# A nanobody against SdhE

The binder, a nanobody, covers a largely helical face of SdhE, an FAD assembly factor from Pseudomonadota. This surface mixes hydrophobic side chains with acidic ones.

Target sequence: MFRCQRRGFKEVDLIFGTFAAHQIDTLGEQELDDLDALLKAPDQDVFTWLKGEVAVPPAFDTSTFRRLQALCSRKDPTWTV

Starting binder: QVKLEESGGGLVQAGRSLRLSCAASEHSDRIIIMGWFRQAPGKERESVAVILSEGGIKSYADSVKGRFTISRDNAKKTLYLQMNSLKPEDTAVYYCAAGSRGGRVSASWGQGTQVTVSS

Structure prediction before any mutation:
Amino acid sequence: MFRCQRRGFKEVDLIFGTFAAHQIDTLGEQELDDLDALLKAPDQDVFTWLKGEVAVPPAFDTSTFRRLQALCSRKDPTWTV
Amino acid sequence: QVKLEESGGGLVQAGRSLRLSCAASEHSDRIIIMGWFRQAPGKERESVAVILSEGGIKSYADSVKGRFTISRDNAKKTLYLQMNSLKPEDTAVYYCAAGSRGGRVSASWGQGTQVTVSS
Repeated sequence: MFRCQRRGFKEVDLIFGTFAAHQIDTLGEQELDDLDALLKAPDQDVFTWLKGEVAVPPAFDTSTFRRLQALCSRKDPTWTV
Repeated sequence: QVKLEESGGGLVQAGRSLRLSCAASEHSDRIIIMGWFRQAPGKERESVAVILSEGGIKSYADSVKGRFTISRDNAKKTLYLQMNSLKPEDTAVYYCAAGSRGGRVSASWGQGTQVTVSS
């Protein structure tokens, strides 16, 4: 419930970590490049994009971003940071 | 394509520690994701711990948090898993995996190393 709605960078780390842990076999070169770009972006910005508070810039509007956003919308991954 | 070689597995008594290593070689590409995964007999492979970027983000499965520590030595291109307070439930084959640019296949996987924890 409040993982993606709470202020703080731990939520972003959890989302990235959960995604990587469960999806590593599905990420080809393009998906890894897209993930790397998001990892280099400011955590505050990424968080506001994932929550839908600010529209994601076109450069980051990738299938990888959408999968992370979907994970952020889902309740209760089993992972912790 | 990166090549991964695990080491450090073995038989240990419950409550003891082991340290796994995974050496990454034969790559010119950035490694974006590295992680440890494990598979016990009759079970699906599960993620244990991952590290992203050059060590800025670390994430752990609930079952190992507080007992296991993932780390990466970027200069040696080596991934580590320090496993403390081992339990029989930790018995599994442990695999190192890496997601790097330059390959058509998503992840590179090591051969696995057996960890057996006796009661």

All structures and outcomes here are computed predictions about the interface, not measurements. Numbering is sequential along each chain, not by an antibody scheme. Edits always belong to the binder, and the starting design is the first running best.

## Mutant 1

What is the predicted binding outcome of I33L/L52I/I57Y/A97R?

Result: A large reduction, with no reliable pose. Binder Ile33, Leu52 and Ile57 originally cover a mostly hydrophobic strip that includes target Phe16, Ala20 and Ile24. Reshaping them while adding charge beside target Ile24 may spoil the fit.

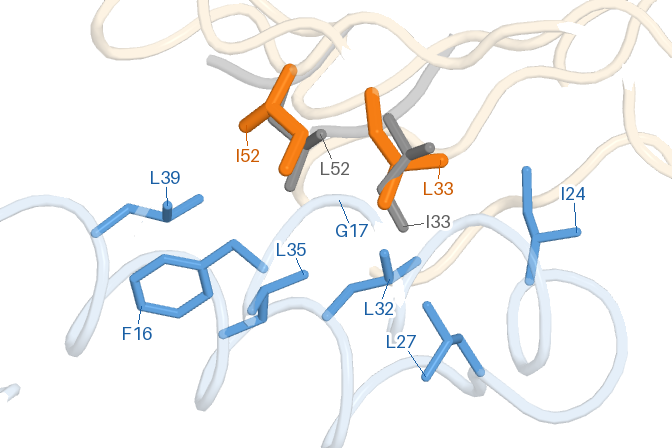
I33L and L52I near target Phe16, Ile24 and Leu39, with old side chains gray, new ones orange and target residues blue. Each close-up shows one of several predicted models, with close polar atoms joined by dashes; the description keeps to bonds found in a majority of the models.

## Mutant 2

Is I32F/I57K/S106V expected to improve, impair or maintain binding?

Result: It likely impairs it severely, and no dependable pose emerges. Binder Lys57 brings charge where isoleucine meets target Phe16, Phe32 adds bulk by target Leu32, and Val106 cannot make serine's hydrogen bond to the target's Asp25 backbone. Any could contribute.

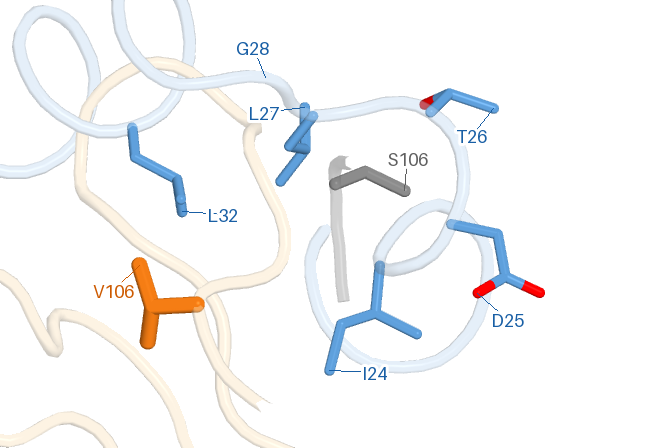
S106V, laid onto the earlier pose, near target Asp25 and Leu27.

## Mutant 3

If only predicted gains count, does G55R/S106G/A107I qualify?

Result: It doesn't; predicted binding is flat, and the running best stands. The pose shifts, and binder Arg55 in CDR2 forms salt bridges with target Asp13 and Asp43, while Ile107 reaches target Leu32. Losing the binder's Ser106 hydrogen bond and some Ile33 packing may offset this.

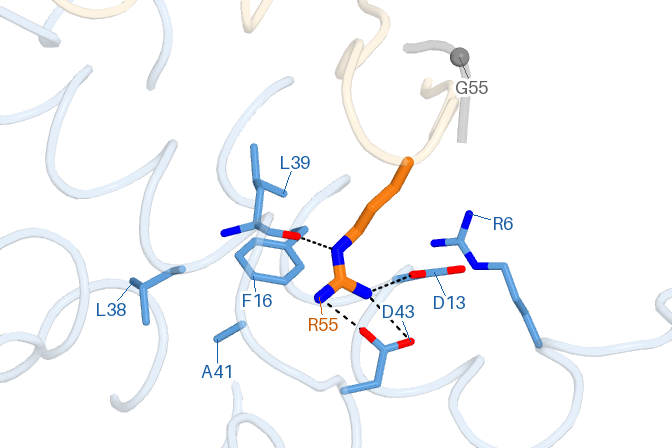
G55R near target Asp13, Leu39 and Asp43, with the old binder laid onto the new pose.

## Mutant 4

Does G55R/K58I/S106G/A107I weaken or strengthen the modelled association?

Result: It strengthens it and becomes the running best. Where glycine had no steady contact, binder Arg55 lies against target Phe16 and Leu39, bonds to the Leu39 and Ala41 backbone, and pairs with Asp43. In CDR3, binder Ile107 extends alanine's contact with target Ile24 to Leu27 and Leu32.

Only K58I separates this from mutant 3, so it tips the balance here. Its faint contact with target Val81 hardly explains why.

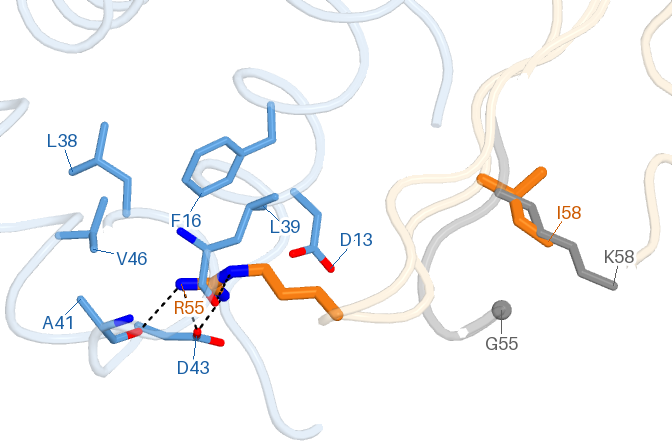
G55R and K58I, with target Phe16, Leu39 and Asp43 and the old binder laid onto the new pose.

## Mutant 5

What does E54F/R101N/G106S do to predicted binding?

Result: It falls sharply, leaving no trustworthy pose. Neutral asparagine cannot keep binder Arg101's salt bridge to target Asp36, and phenylalanine removes Glu54's charge beside target Lys40. Lost charge complementarity is a plausible cause.

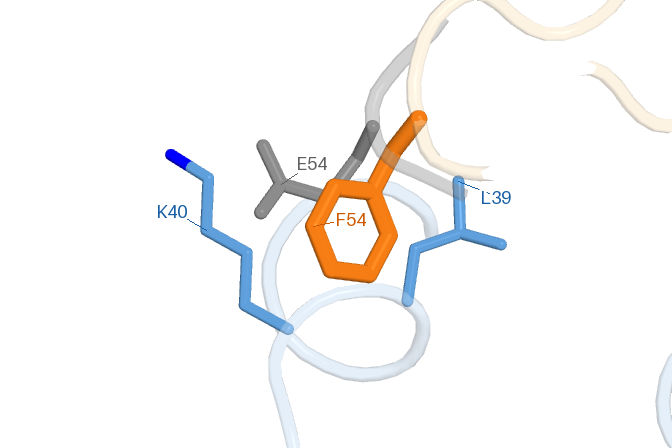
E54F beside target Leu39 and Lys40.

## Mutant 6

Should we expect L52Y/R55G/S59G/S100T to improve, impair or maintain binding?

Result: It likely impairs it greatly. Binder Tyr52 keeps leucine's contacts, reaches target Leu35 and bonds to the Phe16 backbone. However, Arg55's network disappears and binder Gly59 only grazes target Gly17. The added contacts apparently cannot compensate.

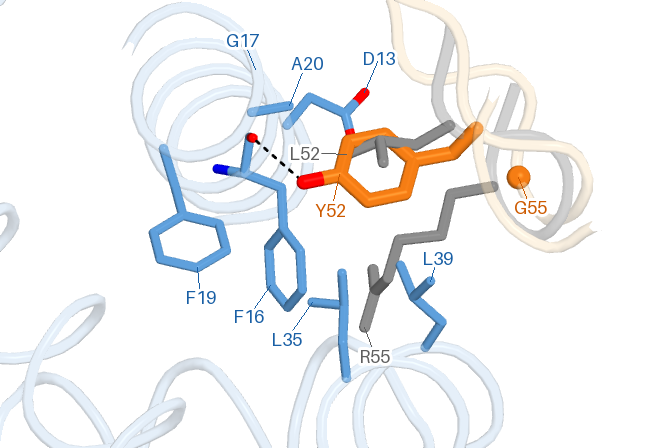
L52Y and R55G, with target Phe16, Leu35 and Leu39.

## Mutant 7

Does R55L/S59L/R101K/G106Y qualify as a predicted gain?

Result: No; modelled binding drops steeply and the pose is unresolved. Binder Leu55 cannot pair with target Asp43, and larger side chains at 59 and 106 may crowd target Gly17 and the Leu27 loop.

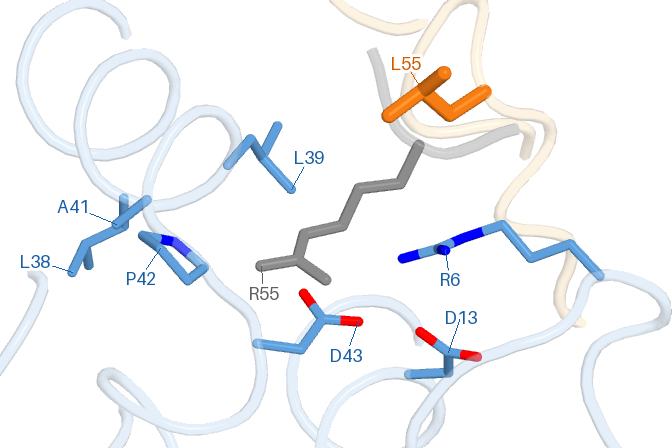
R55L near target Leu39 and Asp43.

## Mutant 8

Is R55G/I58T/S100A/I107A predicted to weaken or strengthen the association?

Result: Neither, so the running best stays. Arg55's contacts vanish, but the pose shifts: binder Ala107 makes backbone hydrogen bonds to target Ile24 and Asp25, and binder Ile33 regains target Leu32 and Leu35. This repacking may make arginine dispensable here.

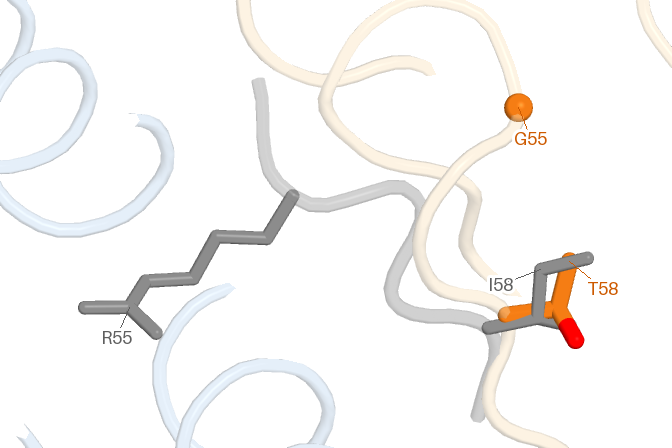
R55G and I58T, with the old binder laid onto the new pose and no target residue close enough to draw.

## Mutant 9

What is the computed outcome of R30G/R55M/G99D?

Result: A large reduction, without a credible pose. Binder Met55 lacks arginine's charge for target Asp43, and Asp99 puts an acid near hydrophobic target Leu32. Both seem likelier causes than removing binder Arg30, which has no steady contact by now.

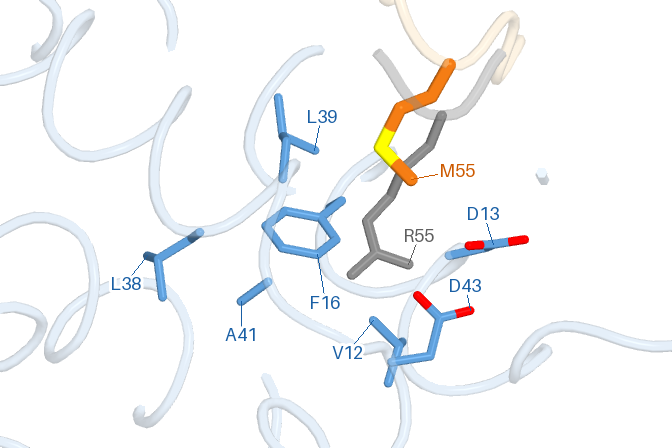
R55M, laid onto the earlier pose, near target Leu39 and Asp43.

## Mutant 10

Would R30S/I58T/G106S improve, impair or maintain predicted binding?

Result: It likely impairs it badly. Binder Ser106 gains a hydrogen bond to the target's Leu27 backbone, but binder Ile107 loses Leu27 and Ile33 trades target Ile24 for Leu32 and Leu35. Serine may displace neighbouring packing, though these changes hardly explain so large a drop.

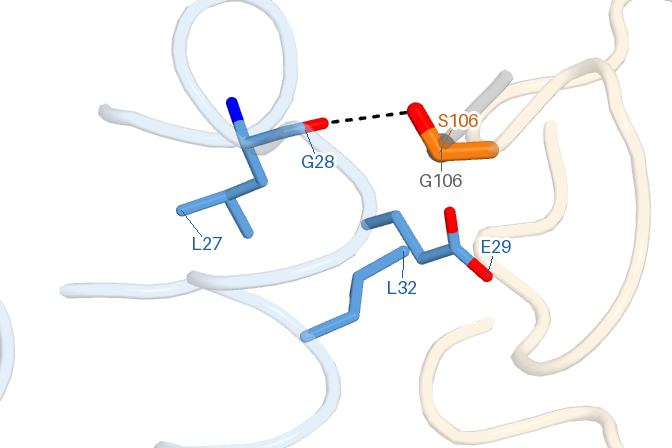
G106S beside target Leu27, Gly28 and Glu29.

## Mutant 11

Counting only predicted gains, does S53P/S100A/G103S make the cut?

Result: It does; predicted binding rises, making this the running best. Binder position 53 still has no steady contact, while 100 and 103 still just brush target Leu32 and Glu29. Binder Arg55 adds a bond to the target's Leu38 backbone, and Gly102 loses one to target Asp33. The contacts explain little; proline may stiffen CDR2, but no edit is isolated.

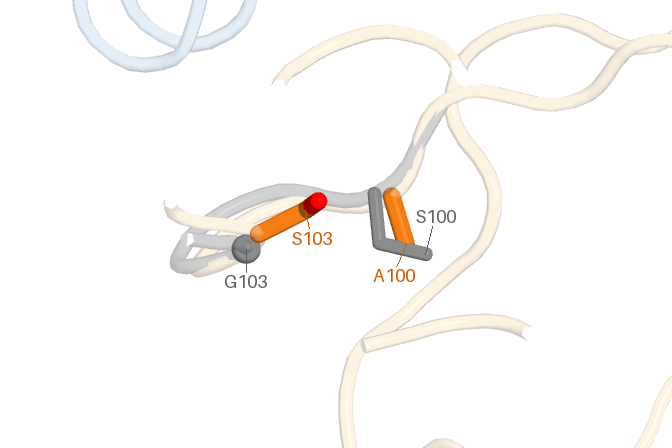
S100A and G103S, with no target residue close enough to draw.

## Mutant 12

Does I33V/R55K/S59T/I107Y weaken or strengthen the predicted association?

Result: It weakens it greatly. Binder Lys55 keeps the salt bridge to target Asp43 but loses Phe16 and the Leu38 backbone. Binder Val33 loses target Ala20, and Tyr107 loses target Leu27. Retaining charge apparently cannot make up for thinner hydrophobic packing.

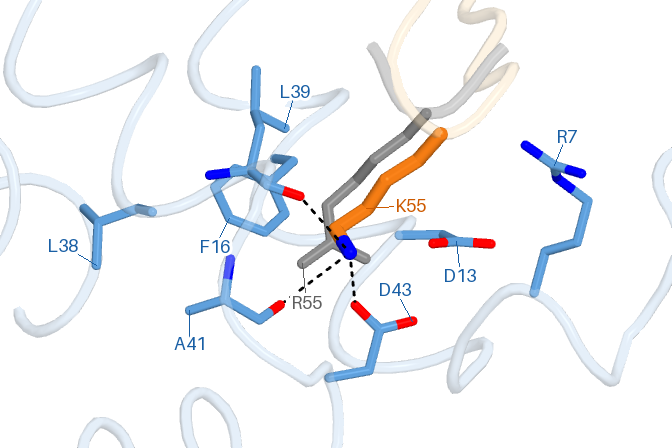
R55K near target Phe16, Leu38 and Asp43.

## Mutant 13

How does predicted binding respond to L52Y/R55H/S103R/G106A?

Result: With a large reduction. Binder Tyr52 again adds contacts, but the shorter His55 holds only target Leu39, losing the Asp43 salt bridge. Binder Glu54 also leaves target Leu39 and Lys40, suggesting a looser CDR2 grip.

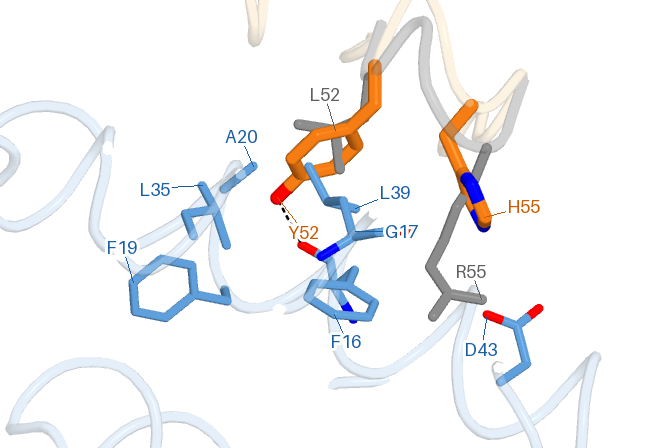
R55H and L52Y, with target Phe16, Leu39 and Asp43.

## Mutant 14

Is R55T/I57T/G99F/R101G expected to improve, impair or maintain binding?

Result: It likely impairs it heavily, and no convincing pose remains. The binder gives up both arginines that pair with target Asp43 and Asp36, while Thr57 offers target Phe16 less hydrophobic surface. These losses may compound.

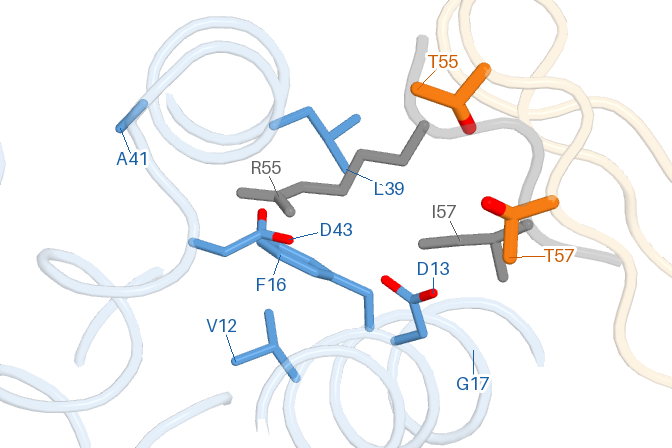
R55T and I57T, laid onto the earlier pose, near target Asp13, Phe16 and Asp43.

## Mutant 15

Does I32L/L52S/R55F/R101N earn a place as a predicted gain?

Result: No; computed binding plunges and the pose is uncertain. The same two arginines go, and small, polar binder Ser52 probably cannot fill leucine's place against target Phe16, Ala20 and Leu39.

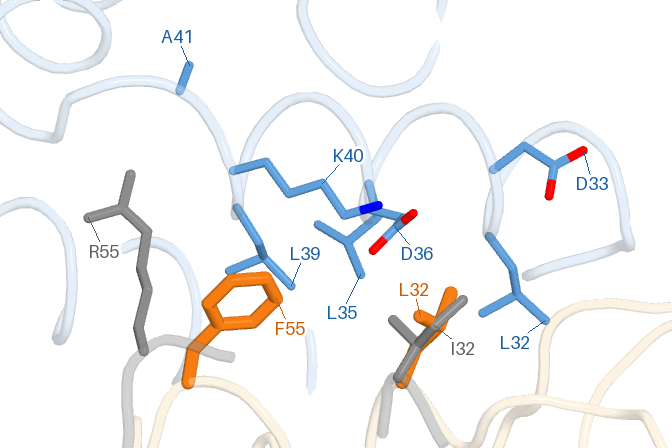
R55F and I32L, with target Leu32, Asp36 and Leu39.

## Mutant 16

Would R55H/A97V/R104W/I107R weaken or strengthen the modelled association?

Result: It weakens it greatly. Binder Trp104 gains packing against target Ile24, Leu27 and Leu32, while Arg107 swaps packing for bonds to the target backbone. But His55 misses target Asp43, and binder Leu52 loses target Phe16 and Ala20. The CDR2 losses seem to outweigh any CDR3 gains.

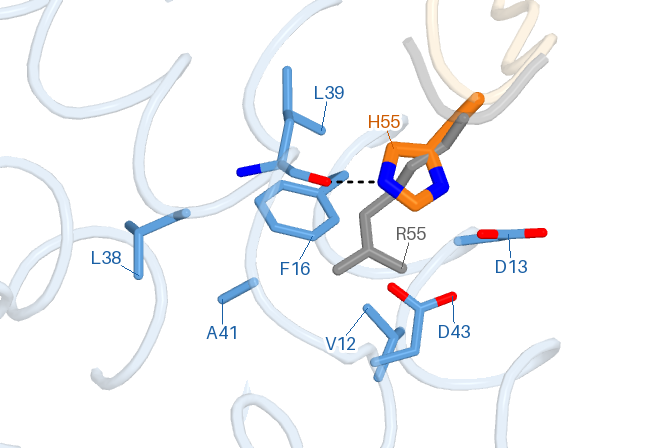
R55H near target Phe16, Leu39 and Asp43.

## What this target wants

The overall best is mutant 11, carrying S53P/G55R/K58I/S100A/G103S/S106G/A107I. It is predicted to bind far better than the start, with a confidently modelled interface.

Final binder: QVKLEESGGGLVQAGRSLRLSCAASEHSDRIIIMGWFRQAPGKERESVAVILPERGIISYADSVKGRFTISRDNAKKTLYLQMNSLKPEDTAVYYCAAGARGSRVGISWGQGTQVTVSS

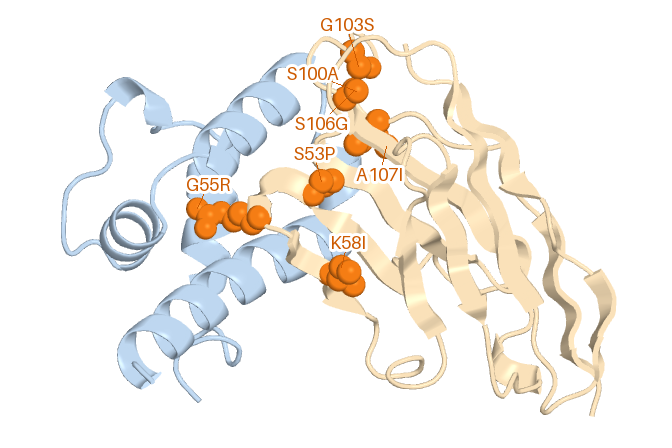
The final complex, target pale blue and binder pale orange, with side chains that differ from the start as orange spheres.

The predictions favor a hydrophobic centre with charged edges. Aliphatic binder residues Ile32, Ile33, Val50, Leu52, Ile57 and Ile107 cover the strip including target Phe16, Ala20, Ile24, Leu27, Leu32 and Leu39. Framework Phe37 and Trp109 help enclose target Ile24.

Around this, binder Arg45, Arg55 and Arg101 pair with target Asp25, Asp43 and Asp36. Arginine suits position 55 by combining packing, backbone bonds and charge, although a shifted pose does about as well without it. The favored design also keeps binder 59, 99 and 106 small, with Pro53 and Ile58 helping indirectly, if at all.

The predictions discourage replacing binder Leu52 or Arg101, putting polar residues on the hydrophobic strip, and trading existing packing for extra hydrogen bonds. Because edits come in groups, these preferences remain inferences.